# Mutating an antibody Fv against a TrfB-related DNA-binding protein

Target, a TrfB-related DNA-binding protein from unclassified Ideonella: MKMTEAQFDCIAELIRSKDPARQGARLVLLHDVPNAEAARSVGVTPQSVHRATKRFVEVHERLRRLYK

Starting Fv, with heavy (HC) and light (LC) chains each numbered sequentially: VH: EVKLEESGGGLVQPGGSMKLSCVASGFTYKYYAMNWVRQSPEKGLEWVAEIPDPLNPEVTYYAESVKGRFTISSDKSKRSVYLQMNNLRAEDTGIYFCSLRLKGHEYWGQGTLVTVSS VL: QAVVTQESALTTSPGETVTLTCRSSTGAITEYDDANWVQEKPDHLFTGLIGGTSKRNPGVPARFSGSLIGDKAALTITGAQTDDEAIYFCALLYEKDYVFGGGTKLTVL

Here is the predicted structure of the unmutated complex.
């Protein structure tokens, strides 16, 4: 299930996510950019983007379960 | 329809310089990467250089074989990318392609021939 | 320097399923990596097929699919056609590098 811009921004505040890794995660989760390509676009490692996207997805799924 | 058009290839002597151009069109999305890739009989396909974000070109990448000799640059207003090639060598001979990655999908131009020969 | 390895040649027949593979010298290709597949036909006509390991480019026939098989990336053609005879390149995105394999010449008889 695709995360919205508003959900992304809210989660970013909650977990204190910062650029450049935050922008990498945004490209992957909101714009369907593949992980390694997003990493190259923002100048970080693929592992950094993957770690960031994992944090966003985990929080998103936990919140979705809680607020059904 | 995404379209790429390369230009600027030709014959050049070793030690010479040449500038290639590529114009991209047929899309409005702002997140894309542009590349130069070359093909030769001896080495096959060889990636040369990339701007992963032509609208904000602070990051550039180069193959080790061209570092210090080639410079990739972009013109935001024309959706164009350039390859300035200096101190050319015989092994730089090949067909140079512009390619674009848009959400991971690659699109290729027709290529422009660069021949480095005495 | 990373090396991307592909079969040099494969032969198939119309209607058969064939799988081309792509291996990285640096280790396993994972779901966090991007493996891209490009088709070359005469005269140096390059067409992108698959991006991000499994995303088919717009307009590419559904018989082309990309996946991970073990520690390699794979391009599978389900129901090969005679006009699929071509050279297929895998390319891997590394942190500061983009590396093409040597290409697989696919013959369809």
């Amino acid at each position: 299930m695709k995360m919205t811009e508003a959900q992304f921004d809210c989660i970013a505040e909650l977990i204190r996510s910062k650029d450049p890794a935050r922008q990498g995660a945004r490209l992957v989760l909101l714009h369907d950019v593949p992980n390694a390509e997003a990493a190259r676009s923002v100048g970080v490692t693929p592992q950094s983007v993957h770690r960031a996207t994992k944090r966003f997805v985990e929080v998103h799924e936990r919140l979705r379960r809680l607020y059904k | 329809e995404v379209k790429l058009e390369e230009s600027g290839g030709g014959l050049v002597q070793p030690g010479g310089s040449m500038k290639l151009s590529c114009v991209a069109s047929g899309f409005t999305y702002k997140y894309y990467a542009m590349n130069w890739v070359r093909q030769s009989p001896e080495k096959g396909l060889e990636w040369v250089a990339e701007i992963p974000d032509p609208l904000n070109p602070e990051v550039t990448y180069y193959a080790e074989s061209v570092k210090g000799r080639f410079t990739i640059s972009s013109d935001k207003s024309k959706r164009s990318v350039y390859l300035q090639m200096n101190n050319l060598r015989a092994e730089d001979t090949g067909i140079y392609f512009c390619s674009l990655r848009l959400k991971g999908h690659e699109y290729w131009g027709q290529g422009t021939l660069v021949t480095v020969s005495s | 320097q990373a090396v991307v390895t592909q079969e040099s040649a494969l032969t198939t027949s119309p209607g058969e399923t064939v799988t081309l593979t792509c291996r990285s010298s640096t280790g396993a290709i994972t779901e966090y990596d991007d493996a891209n597949w490009v088709q070359e036909k005469p005269d140096h006509l390059f067409t992108g097929l698959i991006g991000g390991t499994s995303k088919r480019n717009p307009g590419v026939p559904a018989r082309f699919s990309g996946s991970l098989i073990g520690d390699k990336a794979a391009l599978t053609i389900t129901g090969a056609q005679t006009d699929d005879e071509a050279i297929y390149f895998c390319a891997l995105l590394y942190e500061k590098d983009y590396v093409f394999g040597g290409g697989t010449k696919l013959t369809v008889l």

All structures and binding outcomes here were predicted by computation, and none was measured.

## 1. HC G104A + LC D34H

In the starting Fv, the first parent, HC G104 in CDR-H3 made a backbone hydrogen bond to target E37. LC D34 in CDR-L1 touched target P34 and bonded to the backbone of A36 and E37 (residues without a chain label are the target's).

The mutant was predicted to destabilize the complex. LC H34 bonded to E37, but the original backbone bonds disappeared, suggesting that larger residues fitted poorly here.

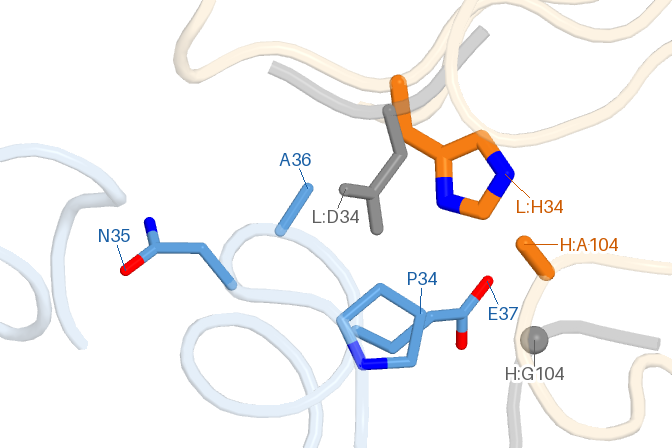
LC D34H + HC G104A near target P34, N35, A36 and E37, with old side chains gray, new ones orange and target residues blue. Here and below, any dashes link polar atoms that lie close in one sampled model; the description keeps to bonds found in a majority of the models.

## 2. HC D53G + HC L102Y + LC D34P + LC D97E

HC D53 grazed S41, HC L102 had no steady contact, LC D34 held the target backbone, and the LC D97 backbone bonded to R40. Together, the mutations were predicted to destabilize the complex. LC E97 only brushed R40, and LC P34 rested on A36 without hydrogen bonds, possibly weakening the light chain's hold.

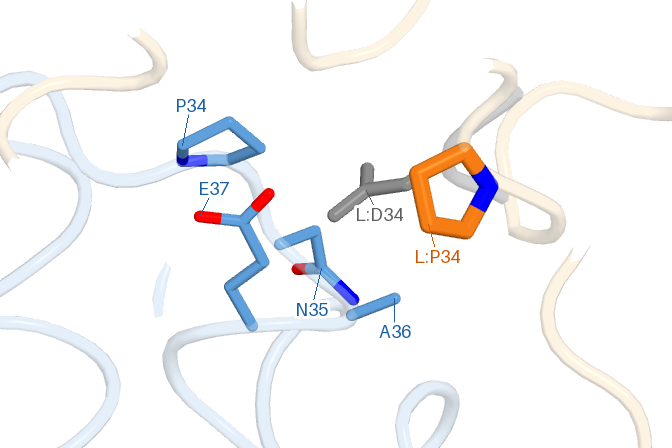
LC D34P beside target P34, N35, A36 and E37.

## 3. HC Y29E + LC E95S

HC Y29 in CDR-H1 hydrogen-bonded to H31, and LC E95 in CDR-L3 lay against T45. This mutant was predicted to stabilize the complex and became the parent. Both contacts vanished, while HC Y31 gained a bond to Q23 and HC K103 reached D32. That exchange did not clearly explain the gain.

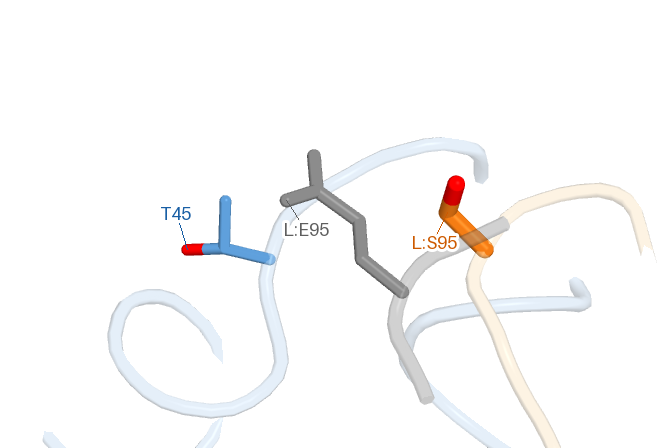
LC E95S beside target T45.

## 4. HC K103L + LC L93Q

HC K103 in CDR-H3 touched D32, and LC L93 in CDR-L3 sat against helical residues E37 and R40. Strong destabilization was predicted. Both replacements kept their partners, though HC Y31 lost its Q23 bond. Glutamine may have suited the aliphatic stems of E37 and R40 poorly, but its effect was not isolated.

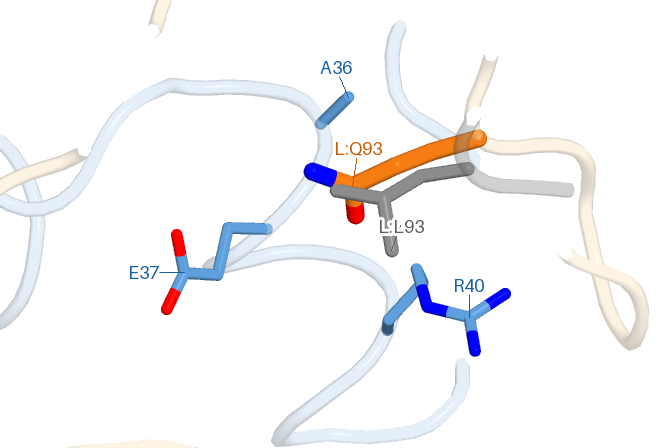
LC L93Q with target A36, E37 and R40.

## 5. HC G104I + LC K96D

HC G104 now only skimmed P34 and E37, as LC K96 did R40. The pair was predicted to destabilize the complex greatly. HC I104 pressed on P34, LC D96 made no lasting contact, and HC Y31 left Q23 and L27. As with alanine earlier, a side chain replacing glycine may have shifted the fit.

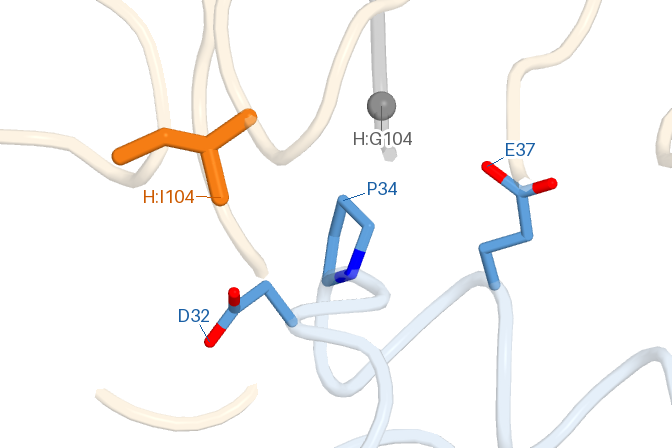
HC G104I near target D32, P34 and E37.

## 6. LC Y32F + LC L93T

LC Y32 in CDR-L1 rested on Q47 and H50, and LC L93 on E37 and R40. Predicted stability hardly changed, so the parent stayed. LC F32 retained H50 and LC T93 retained R40, suggesting that neither the tyrosine hydroxyl nor leucine's full bulk was essential.

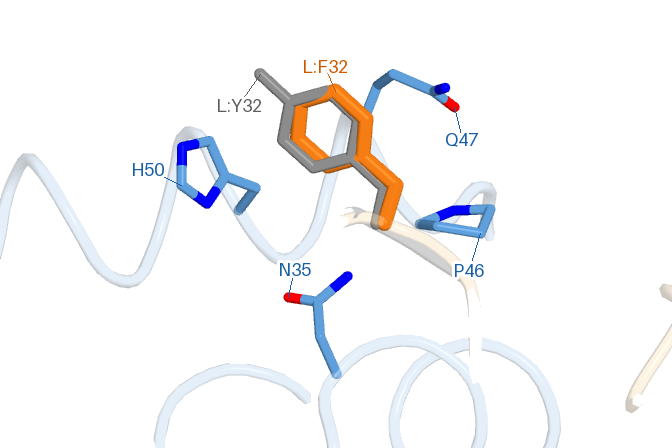
LC Y32F with target P46, Q47 and H50.

## 7. HC D53Q + HC R101Y

HC D53 lightly touched S41, while HC R101 in CDR-H3 formed a salt bridge with E37. The prediction was a destabilized complex. HC Q53 lost contact, and HC Y101 leaned on P34 and E37. Trading a complementary charge for a bulky neutral ring was a plausible cost.

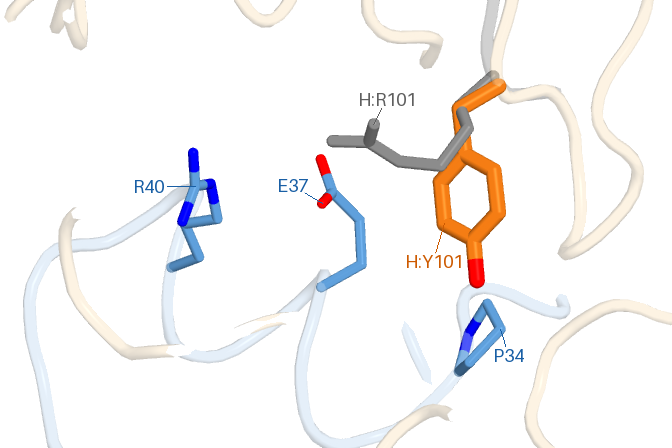
HC R101Y beside target P34, E37 and R40.

## 8. HC Y31G + LC Y94F

HC Y31 in CDR-H1 bonded to Q23 and covered L27 and H31; LC Y94 bonded to R40 through its backbone. These mutations were predicted to destabilize the complex. LC F94 kept its bond, whereas HC G31 had no steady contact, making the missing heavy-chain side chain the likelier cause.

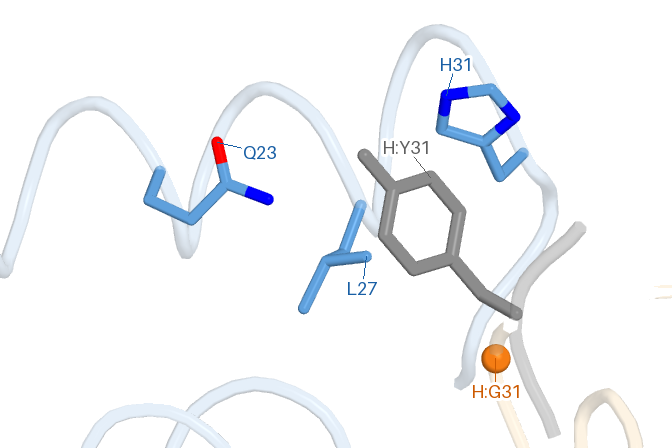
HC Y31G with target Q23, L27 and H31.

## 9. HC K103Y + LC Y32L

HC K103 contacted D32, and LC Y32 contacted Q47 and H50. The mutant was predicted to leave stability about the same and was not kept. HC Y103 moved onto H31 and V33, while LC L32 preserved the packing and added a backbone bond to N35. New contacts evidently did not guarantee a gain.

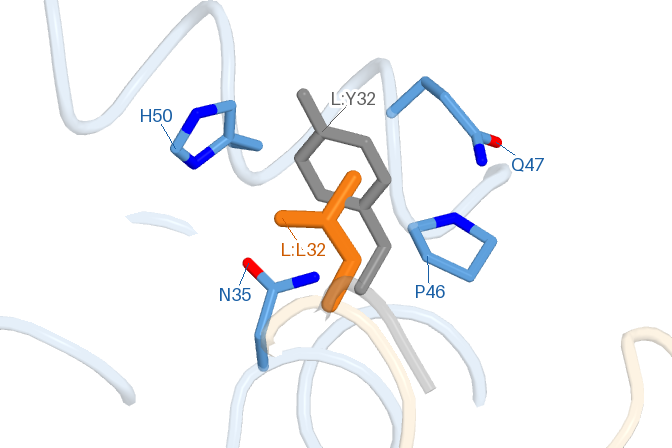
LC Y32L near target N35, Q47 and H50.

## 10. HC P52D + HC P54L + HC E58P + LC Y32F

In CDR-H2, HC P52 touched S41, while HC P54 and HC E58 had no steady partners. LC Y32 lay on Q47 and H50. Predicted to stabilize the complex, this mutant became the parent.

HC D52 hydrogen-bonded to S41, HC L54 spread across L27, V33, E37 and S41, and HC P58 remained out of contact. Neighboring HC L55 reached Q23 and V42, LC F32 added P46, and HC K103 formed a salt bridge with D32. Covering the target's hydrophobic side chains with CDR-H2 probably helped, though no single mutation could be credited.

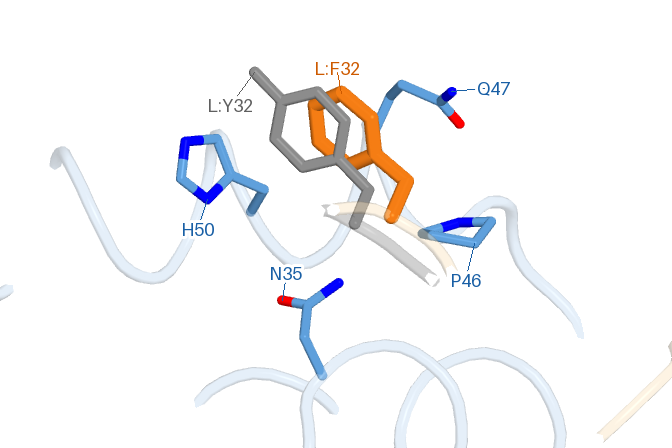
LC Y32F beside target P46, Q47 and H50.

## 11. HC Y31F + LC L93Y

HC Y31 now packed only against H31, and LC L93 still met E37 and R40. A large destabilization was predicted. HC F31 kept its contact, and LC Y93 even added a hydrogen bond to E37, but LC F32 lost P46. The ring of LC Y93 may have been too large beside this helix.

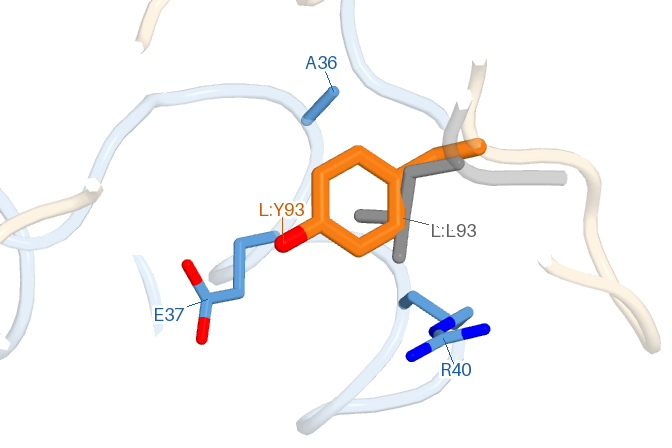
LC L93Y with target A36, E37 and R40.

## 12. HC L54F + LC D33T

HC L54 covered L27, V33, E37 and S41, while LC D33 grazed A36. The predicted effect was neutral, leaving the parent in place. HC F54 covered the same patch and added a backbone bond to Q23; LC T33 stayed peripheral. The patch seemed to accept either aliphatic or aromatic bulk.

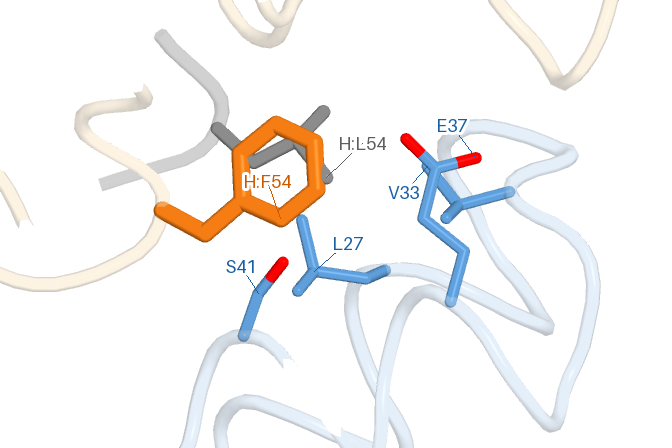
HC L54F against target L27, V33, E37 and S41.

## 13. HC E29S + HC D52P + HC L54P + HC L102K

HC E29 and HC L102 lacked steady contacts, HC D52 bonded to S41, and HC L54 occupied the patch around V33. The mutant was predicted to destabilize the complex severely. The restored prolines gave up the bond and the patch, and HC L55 left Q23 and V42. HC S29 and HC K102 found no partners, which pointed to CDR-H2 as the likely cause.

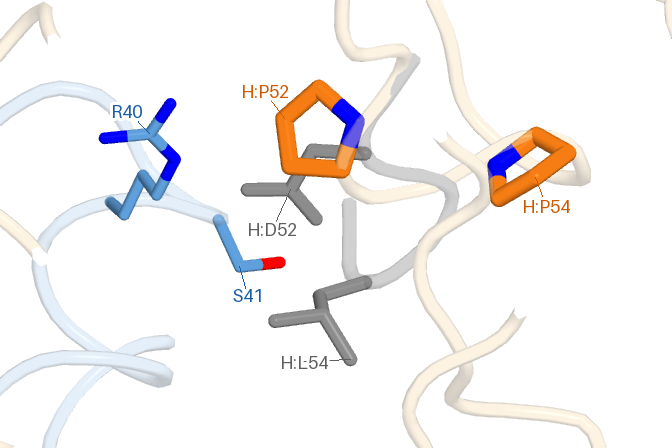
HC L54P + HC D52P near target R40 and S41, with the old binder laid onto the new pose.

## 14. LC D34S + LC Y94F

LC D34 touched A36 and sat near the like-charged E37; LC Y94 brushed R40. Neither stabilization nor destabilization was predicted, and the parent remained. LC S34 scarcely reached A36, and the LC F94 backbone bonded to R40. Relief of charge repulsion may have offset the reduced packing.

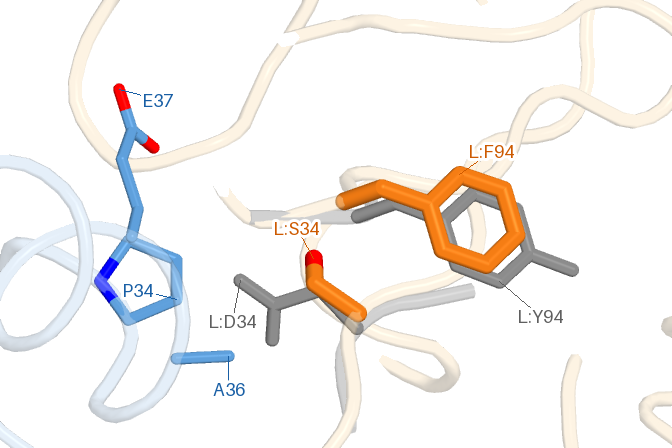
LC D34S + LC Y94F with target P34, A36 and E37.

## 15. HC A33Y + HC D52Y + HC K103M + LC F32L

HC A33 in CDR-H1 skimmed E37, HC D52 bonded to S41, HC K103 paired with D32, and LC F32 covered P46, Q47 and H50. The combination was predicted to destabilize the complex.

HC Y33 gained hydrogen bonds to E37 and S41, but HC Y52 and HC M103 kept only packing, and LC L32 lost P46. HC L54 also left V33, E37 and S41, perhaps crowded out by the new tyrosines.

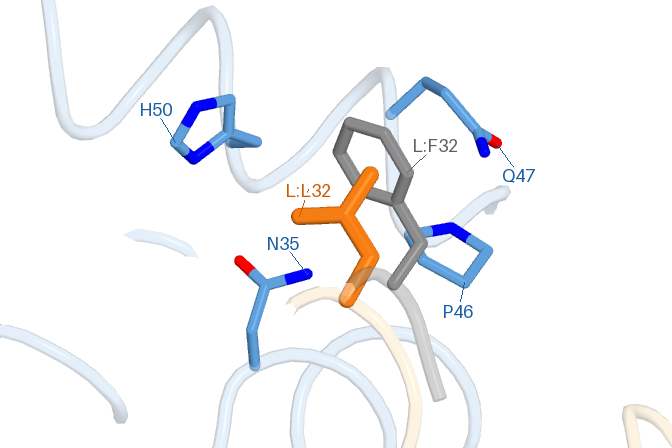
LC F32L near target P46, Q47 and H50.

## 16. HC K103H + LC D34G

HC K103 made the salt bridge to D32, and LC D34 rested on A36. Destabilization was predicted for this pair. HC H103 still touched D32 and bonded to its backbone, while LC G34 hardly met A36. A mostly neutral histidine may have replaced lysine poorly, or glycine may have loosened CDR-L1.

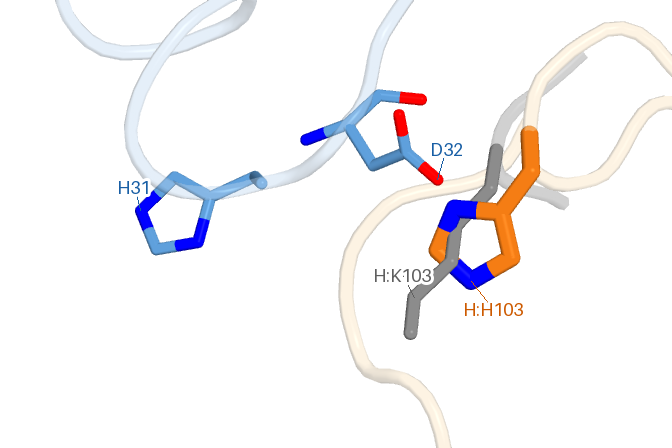
HC K103H beside target H31 and D32.

## 17. HC Y31L + HC L55Q + HC R101N + LC Y94Q

HC Y31 touched H31, HC L55 met Q23 and V42, HC R101 paired with E37, and LC Y94 grazed R40. The complex was predicted to be about as stable as before, so the parent was retained.

HC L31 kept H31, HC Q55 bonded to S41, HC N101 barely reached E37, and LC Q94 lost contact. The salt bridges to E37 and D32 both disappeared, but new hydrogen bonds to R40 and D32 from elsewhere may have compensated.

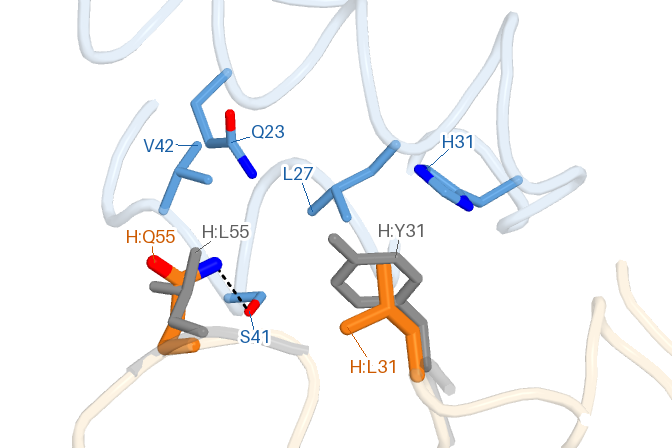
HC L55Q + HC Y31L with target Q23, L27, H31, S41 and V42.

## 18. HC E29S + LC Y94G

HC E29 had no steady partner, and LC Y94 only brushed R40. The mutant was predicted to stabilize the complex and replaced the parent. HC S29 stayed out of contact, while the LC G94 backbone bonded to R40. Glycine may have let CDR-L3 settle, but phenylalanine had made the same bond without a gain, so the contacts left the result unexplained.

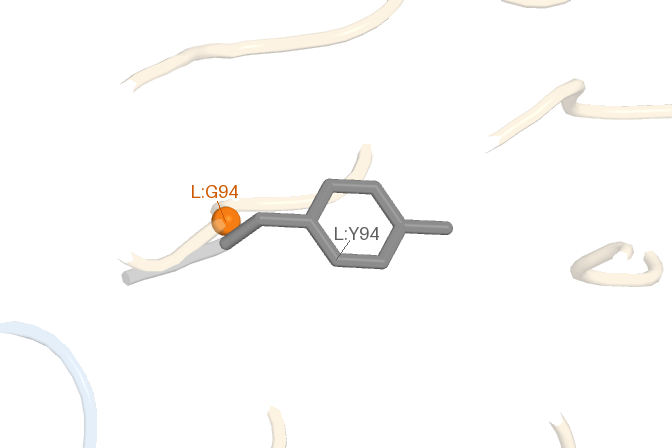
LC Y94G, with no target residue close enough to be drawn.

## The final design and what the predictions favored

Mutant 18 was the best overall, predicted to form a far more stable complex than the starting Fv. It carried HC Y29S + HC P52D + HC P54L + HC E58P + LC Y32F + LC Y94G + LC E95S.

Final sequence: VH: EVKLEESGGGLVQPGGSMKLSCVASGFTSKYYAMNWVRQSPEKGLEWVAEIDDLLNPPVTYYAESVKGRFTISSDKSKRSVYLQMNNLRAEDTGIYFCSLRLKGHEYWGQGTLVTVSS VL: QAVVTQESALTTSPGETVTLTCRSSTGAITEFDDANWVQEKPDHLFTGLIGGTSKRNPGVPARFSGSLIGDKAALTITGAQTDDEAIYFCALLGSKDYVFGGGTKLTVL

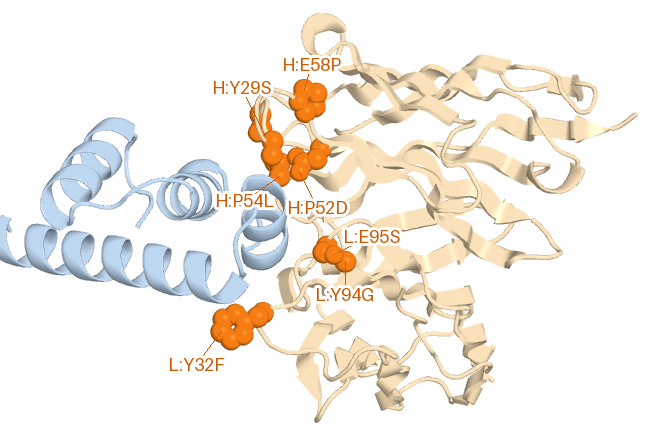
The final complex, with the target pale blue, the binder pale orange and side chains that differ from the start as orange spheres.

Because mutations always came in groups, preferences at single positions remained inferences. The predictions favored hydrophobic cover of target L27, V33 and V42, with leucine or phenylalanine at HC 54 alongside HC L55, and HC D52 bonding to S41. They also favored a substantial side chain at HC 31 against H31, and an aromatic residue or leucine at LC 32 against Q47 and H50.

The target's charges were met by HC E50 at R40, HC R101 at E37 and HC K103 at D32, although the last two were replaceable in some combinations. HC Y61 and the CDR-L3 backbone further held R40.

Around P34 to R40, the predictions favored modest size: glycine at HC 104, aspartate or serine at LC 34, and leucine or threonine at LC 93. They disfavored mutants with larger residues at those positions, glycine at HC 31, or prolines at HC 52 and HC 54.